The starting design was a nanobody modelled against FliW, a flagellar assembly factor from an Acidobacteriota bacterium. Every structure here was computed, and every effect on binding is an estimate that no experiment has tested.

Target sequence: MTSHYTAPGEPGATNHLRVSTSFGTFDVDEAHVLTFPLGVPGFEDCRRFVLIASSAIAPLQCLQAVGDSRPSFVAIDPRRVLADYSCPLGEADDELLGRPDGVPLVWLALVSLDTAGAATVNLRAPVVINPRTMLGCQVVAAENPYPLRHALARPAVS

Starting nanobody: QVQLQESGGGLVQPGGSLRLSCAASGLTFRIVSMGWFRQAPGKEREFVAMIGWWGGGTDYADSVKGRFTISRDNGKNTVYLQMDSLKPEDTAVYYCAAIHLVRTPGGSPKFYDSWGQGTQVTVSS

Here is the predicted structure of the unmutated complex.
Amino acid sequence: MTSHYTAPGEPGATNHLRVSTSFGTFDVDEAHVLTFPLGVPGFEDCRRFVLIASSAIAPLQCLQAVGDSRPSFVAIDPRRVLADYSCPLGEADDELLGRPDGVPLVWLALVSLDTAGAATVNLRAPVVINPRTMLGCQVVAAENPYPLRHALARPAVS
Amino acid sequence: QVQLQESGGGLVQPGGSLRLSCAASGLTFRIVSMGWFRQAPGKEREFVAMIGWWGGGTDYADSVKGRFTISRDNGKNTVYLQMDSLKPEDTAVYYCAAIHLVRTPGGSPKFYDSWGQGTQVTVSS
Repeated sequence: MTSHYTAPGEPGATNHLRVSTSFGTFDVDEAHVLTFPLGVPGFEDCRRFVLIASSAIAPLQCLQAVGDSRPSFVAIDPRRVLADYSCPLGEADDELLGRPDGVPLVWLALVSLDTAGAATVNLRAPVVINPRTMLGCQVVAAENPYPLRHALARPAVS
Repeated sequence: QVQLQESGGGLVQPGGSLRLSCAASGLTFRIVSMGWFRQAPGKEREFVAMIGWWGGGTDYADSVKGRFTISRDNGKNTVYLQMDSLKPEDTAVYYCAAIHLVRTPGGSPKFYDSWGQGTQVTVSS
């Protein structure tokens, strides 16, 4: 992992775990660990995740499965891609998230790179996290009209 | 996958200014952020400044805030570091760095960093 990132806080607290990601190694407070009761499709046995954010990769984030040799996912808030993005929850998803009941949810769209190297984002099946319960799931709804591979354009910054 | 080339270093008196440039080539459309690190003799490499491509903004080390400004030119895939009010403690080799995405065999992206070879900045009284 790179040295361009300022390391997060001090290691070694008894309530922390060390998490290795494609972006670095972090001490993460166990209170920040997310539980995905069904995992995600294709990775059903990965049920504990942490969400890593840094100014160095913003607005992208890293969703990291906890454990040795576990997958990392690159993600972005889909509302940064489409400002009016909206995805309704089905009853099963609502239950998995601990019945959010109006709690503002965290939405993440997973990023992929195709073989030509273009970045795309899956707006059809977003990841949703209830920050009150720390529960998450990937929503796979038949009614979602968004594409599986939406181009991720780079806007100018200065 | 991404190649970085710094330029603009040199010798300057205290209070002076320099502008560093870093040009990226290769798979530049995958760049997430670019920035600058520096390494003074006998010290570890330290963060200086970073600018994001996808609306990530800018970030600076406390020691350079208000004196250094990072900027970019998307048309040239180039970042600049304007260094004003230079001090002897700014003397270092300045390295350009880029965070970019690389494709794994399954199509999942990972973050990866590339580094330039460095350019010397000397602030001498």

We number residues sequentially along each chain, without an antibody numbering scheme.

All three binding loops met the target. In CDR1, Ser33 hydrogen-bonded to the backbone of the target's Ala56, and Arg30 to that of its Gly117. In CDR2, Met50 rested on the target's Ala56, while Trp54 lay against its Pro59, Leu60, Leu152, Arg154 and Pro155. CDR3 spread Leu101, Pro109 and Phe111 over a largely hydrophobic surface that included the target's Phe23, Ile57, Val74 and Leu113.

## Position 108

Our first candidate, Ser108→Tyr in CDR3, was predicted to boost binding. The serine had made no lasting contact, whereas the tyrosine reached the target's Phe43, Pro71 and Ser72. A broad ring suits aromatic and proline neighbours, and the added surface probably outweighed the loss of packing between the binder's Trp53 and the target's Arg154. This became the running best.

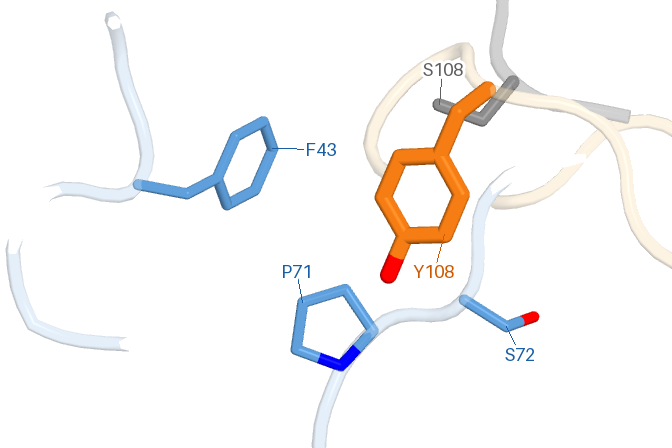
Ser108→Tyr beside the target's Phe43, Pro71 and Ser72, with the old side chain gray, the new one orange and target residues blue. In every panel, a dashed line is a polar contact in that particular model; the text goes by what most predictions agree on, which may be fewer bonds.

## Positions 29 and 102

Next came Phe29→Tyr in CDR1 with Val102→Phe in CDR3, a pair that came out behind in the prediction. Phe29 had rested on the target's Gly117 and Ala118, but tyrosine only grazed Gly117. Position 102 merely brushed the target's Leu113 with either side chain. The looser CDR1 contact may explain the decline, though neither swap was tried alone. We kept the running best.

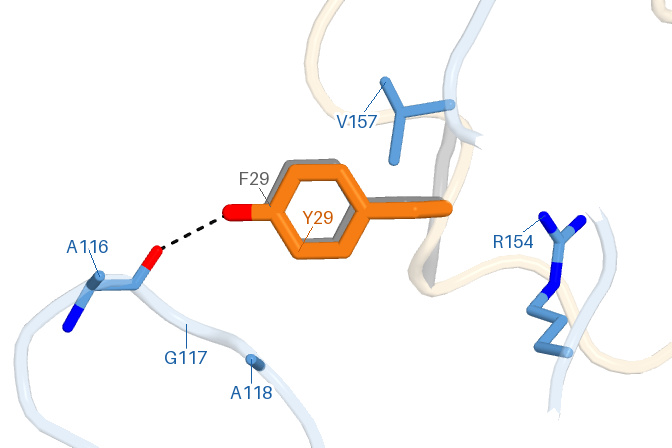
Phe29→Tyr with the target's Ala116, Gly117, Ala118, Arg154 and Val157.

## Position 33

Ser33→Gly, in CDR1, was predicted to diminish binding sharply. The hydrogen bond to the target's Ala56 backbone disappeared with the hydroxyl. The binder's Ile99 also left Ala56, and its Arg30 lost the bond to Gly117. That small polar side chain apparently helped seat the surrounding loops, so the serine stayed.

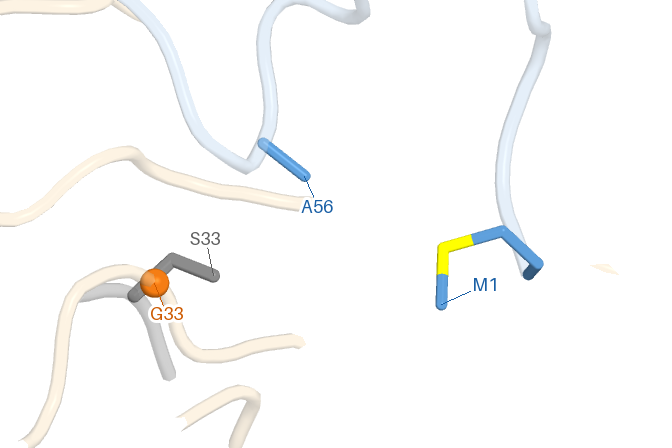
Ser33→Gly with the target's Met1 and Ala56.

## Positions 56 and 103

With Gly56→Ser in CDR2 and Arg103→Lys in CDR3, the candidate came out behind in the prediction. Serine settled against the target's Ala58, which glycine had hardly reached. Lysine kept arginine's packing on the target's Leu113 but lost its hydrogen bonds to the Leu113 and Asp114 backbone. Arginine's branched tip can bridge neighbouring carbonyls, so charge alone may not suffice, although the pairing leaves the cause open. Neither swap was kept.

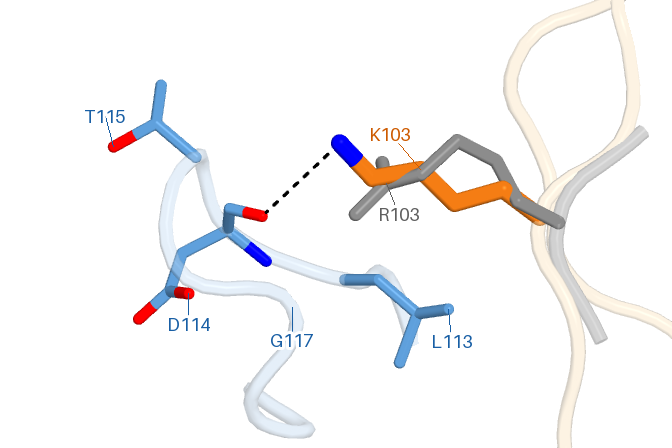
Arg103→Lys with the target's Leu113, Asp114, Thr115 and Gly117.

## Positions 30 and 111

Combining Arg30→Thr in CDR1 with Phe111→Pro in CDR3 was predicted to diminish binding severely. No reliable bound arrangement emerged, so we can describe only what was replaced. Arg30 had bonded to the target's Gly117. Phe111 had covered the target's Phe23, Ile57, Leu60 and Val74, with a backbone hydrogen bond to Ser22. Proline offers neither a large ring nor a backbone NH, making it the likelier cause. The running best stood.

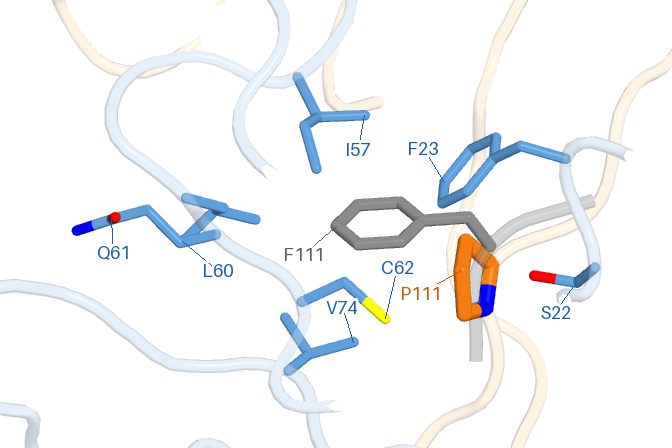
Phe111→Pro with the target's Ser22, Phe23, Ile57, Leu60, Gln61, Cys62 and Val74.

## Position 57

Gly57→Asn in CDR2 left predicted binding essentially unchanged. Glycine had no stable partner, while asparagine hydrogen-bonded to the target's Ser55 backbone. Such a bond may only replace one made with water, which could explain the lack of gain. We did not carry it forward.

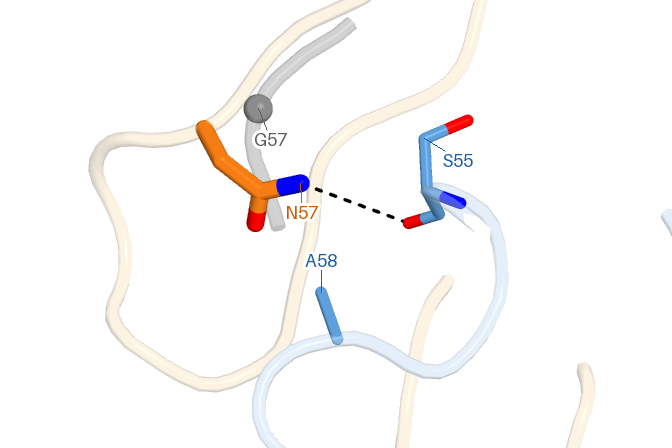
Gly57→Asn with the target's Ser55 and Ala58.

## Positions 56 and 109

The candidate carrying Gly56→Arg in CDR2 and Pro109→Lys in CDR3 came out far behind in the prediction. Its placement on the target was too uncertain to read. Gly56 had only skimmed the target's Ser55 and Ala58, but Pro109 had nestled against its Val74, Val111, Ser112 and Leu113. A long, charged lysine would plausibly fit that mostly nonpolar spot badly, though the arginine may have contributed. Both were dropped.

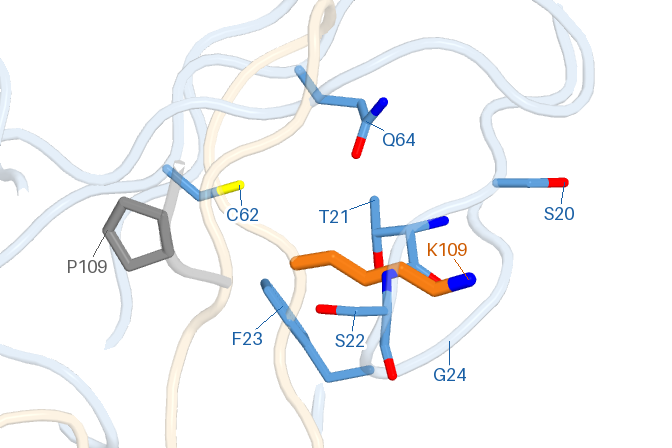
Pro109→Lys, with the variant laid onto the earlier design's pose, and the target's Ser20, Thr21, Ser22, Phe23, Gly24, Cys62 and Gln64.

## Positions 30 and 113

Arg30→Thr returned in CDR1, now with Asp113→Leu in CDR3, and together they were predicted to boost binding. The binder's Asp113 had lacked a steady contact, and its replacement packed on the target's Phe23, a natural partner for leucine. Thr30 gave up the hydrogen bond to the target's Gly117 and touched the surface only lightly, while the binder's Thr28 gained a bond to the target's Thr115 backbone.

We cannot divide the credit, but threonine was evidently tolerable here, which points back to Phe111→Pro in the earlier collapse. Both swaps joined Tyr108 in the running best.

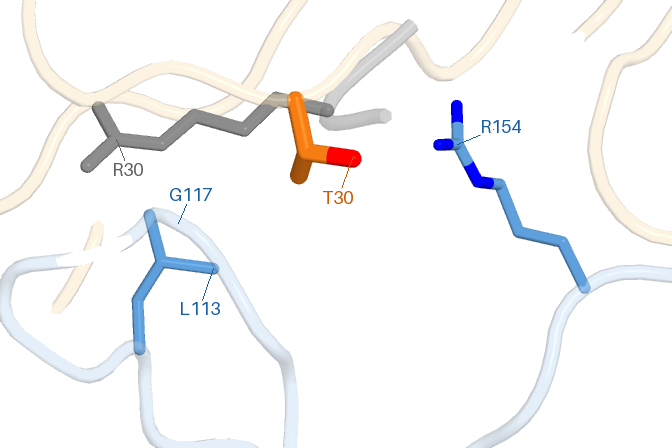
Arg30→Thr with the target's Leu113, Gly117 and Arg154.

## Positions 108 and 109

Two neighbouring CDR3 swaps, Tyr108→Leu and Pro109→Asn, were predicted to diminish binding. Leucine held on to the target's Phe43 but lost Phe73, which tyrosine had been touching. Of proline's partners, asparagine retained only the target's Leu113. Either loss of packing could account for the result, and the running best remained in place.

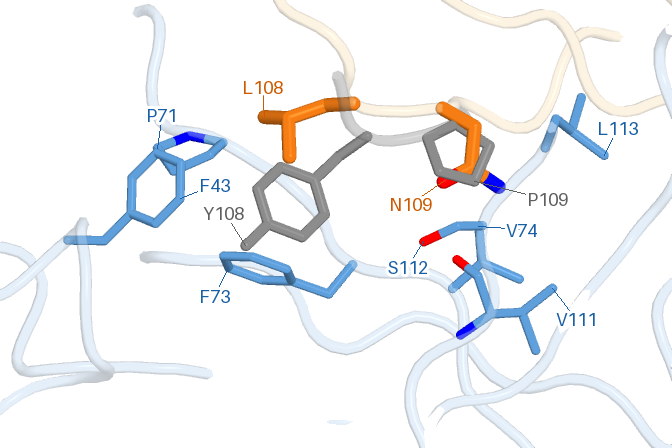
Tyr108→Leu and Pro109→Asn with the target's Phe43, Pro71, Phe73, Val74, Val111, Ser112 and Leu113.

## Positions 28 and 54

Thr28→Lys in CDR1, paired with Trp54→Pro in CDR2, came out behind in the prediction. Lysine lost threonine's hydrogen bond and packing at the target's Thr115. Tryptophan had spanned the target's Pro59, Leu60, Leu152 and Arg154, whereas proline reached just Pro155. Uncovering that broad patch looks costly, though both swaps removed contacts. We set them aside.

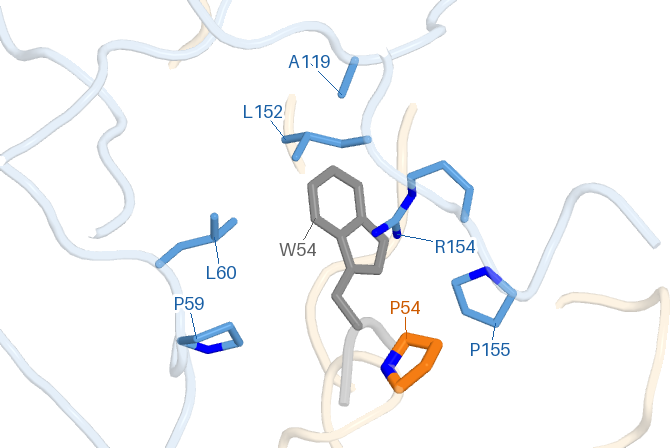
Trp54→Pro with the target's Pro59, Leu60, Ala119, Leu152, Arg154 and Pro155.

## Position 109

On its own, Pro109→Trp in CDR3 was predicted to diminish binding. Despite its size, tryptophan kept only the target's Ser112 and Leu113, losing Val74 and Val111. The binder's Arg103 also let go of the target's Leu113. The site seemed too tight for so much bulk, even hydrophobic bulk, and the swap was discarded.

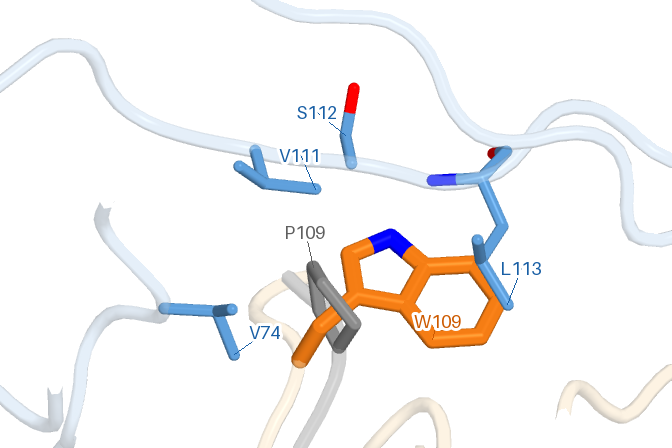
Pro109→Trp with the target's Val74, Val111, Ser112 and Leu113.

## Position 50

In the prediction, the CDR2 swap Met50→Ala came out far behind. Methionine had lain against the target's Ser55 and Ala56, while alanine scarcely reached Ala58. The whole nanobody shifted, with CDR1 leaving the target's Ile57 and Thr115 for Ala156 and Ser158. Methionine's long, flexible side chain probably filled a space that held the binder in position, and we retained it.

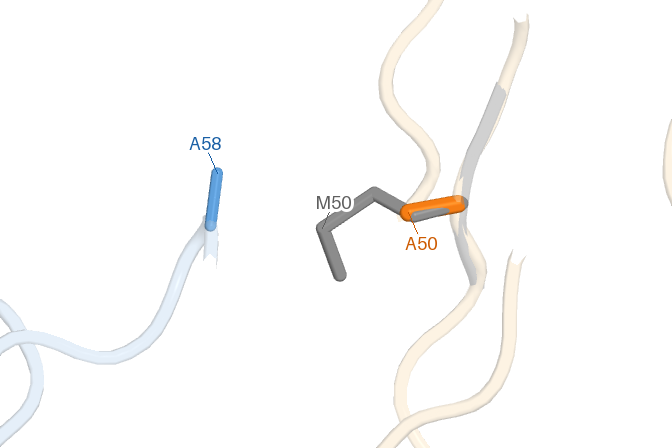
Met50→Ala with the target's Ala58, the old binder laid onto the new pose.

## Position 56

Gly56→Asn in CDR2 came out about level in the prediction. Glycine had grazed the target's Ala58, and asparagine was similarly tentative around Pro155, Ala156 and Ser158. This position seemed to lie at the rim, with room for a modest polar group but little for it to grip. The running best was unchanged.

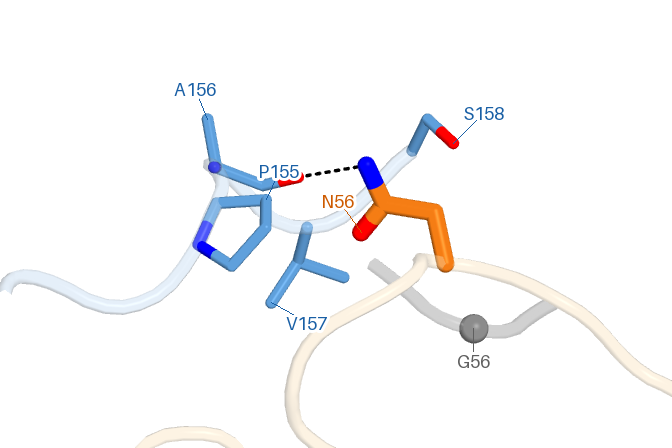
Gly56→Asn with the target's Pro155, Ala156, Val157 and Ser158, the old binder laid onto the new pose.

## Positions 108 and 111

Tyr108→Arg and Phe111→Tyr, both in CDR3, were together predicted to diminish binding greatly. Arginine kept the target's Phe73 but lost Phe43. At 111, tyrosine still met the target's Phe23, Ile57 and Val74, but lost Leu60, Gln61, Cys62 and the backbone bond to Ser22. The extra hydroxyl may have been hard to bury, and the charge at 108 may have suited its aromatic surroundings poorly. Their effects cannot be separated, and neither went forward.

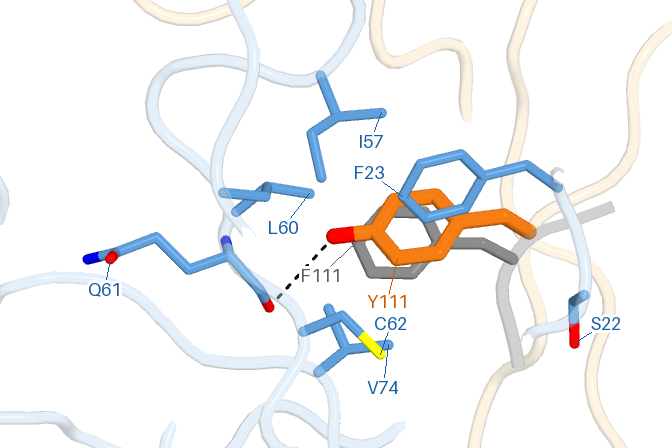
Phe111→Tyr with the target's Ser22, Phe23, Ile57, Leu60, Gln61, Cys62 and Val74.

## Position 110

Predicted binding held roughly steady with Lys110→Gln in CDR3. Lysine had made only glancing contact with the target's Ser22, Ser72 and Val74. Glutamine's amide hydrogen-bonded to both the side chain and backbone of Ser72, so the contacts alone do not explain the flat result. Lysine stayed.

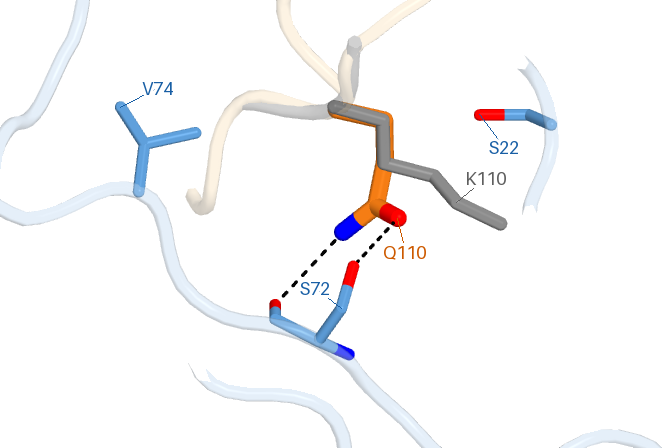
Lys110→Gln with the target's Ser22, Ser72 and Val74.

## Position 109 again

Pro109→Ala in CDR3 came out ahead in the prediction. Alanine preserved the packing on the target's Val74, Val111, Ser112 and Leu113, and added backbone-to-backbone hydrogen bonds with Val74 and Val111. Unlike proline, it has a backbone NH to donate. So do lysine, asparagine and tryptophan, which suggests that small size was also needed to bring the backbones together. Meanwhile, the binder's Thr28 traded the target's Thr115 for Arg154. This candidate became the running best.

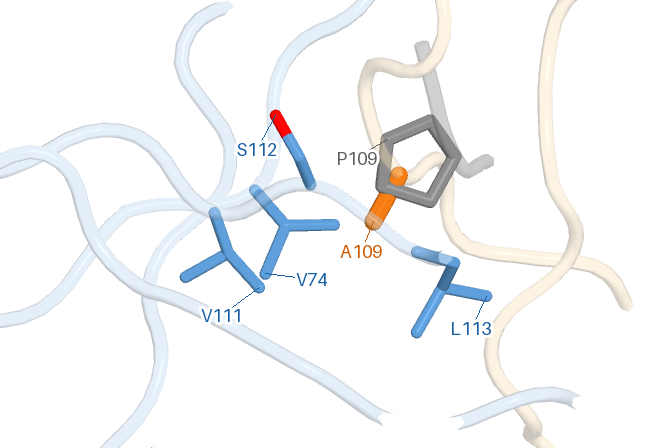
Pro109→Ala with the target's Val74, Val111, Ser112 and Leu113.

## What the target wants

That candidate was the best overall, carrying Arg30→Thr, Ser108→Tyr, Pro109→Ala and Asp113→Leu. It came out far ahead of the start in the prediction, with a confidently modelled interface.

Final nanobody: QVQLQESGGGLVQPGGSLRLSCAASGLTFTIVSMGWFRQAPGKEREFVAMIGWWGGGTDYADSVKGRFTISRDNGKNTVYLQMDSLKPEDTAVYYCAAIHLVRTPGGYAKFYLSWGQGTQVTVSS

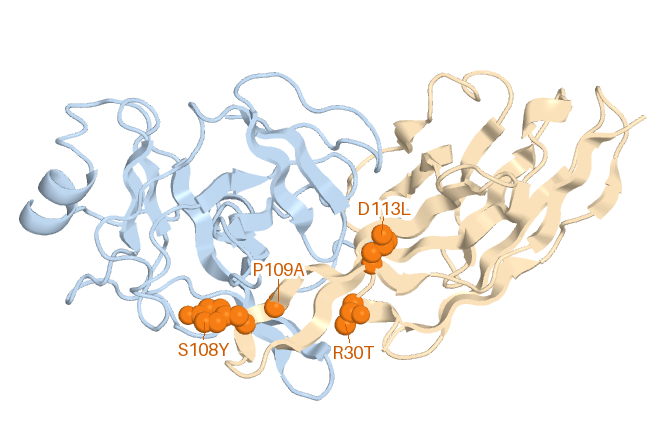
The final complex, with the target pale blue, the binder pale orange and side chains that differ from the start as orange spheres.

The predictions favored a closely fitted CDR3: tyrosine at 108 against the target's Phe43 and Phe73, and a small residue with a free backbone NH at 109, beside its Val74 and Val111. Paired swaps also pointed, less firmly, to phenylalanine at 111 in the hydrophobic patch, leucine at 113 on the target's Phe23, and arginine at 103 for backbone hydrogen bonds.

In the other loops, the models favored Ser33's hydroxyl and Met50's long side chain, both at the target's Ala56, and probably Trp54's broad ring between its Leu60 and Arg154. They argued against trimming those anchors, crowding position 109, or adding charge or polarity where CDR3 met hydrophobic surface. New amide side chains at the binder's positions 56, 57 and 110 brought no predicted gain, even when they formed hydrogen bonds.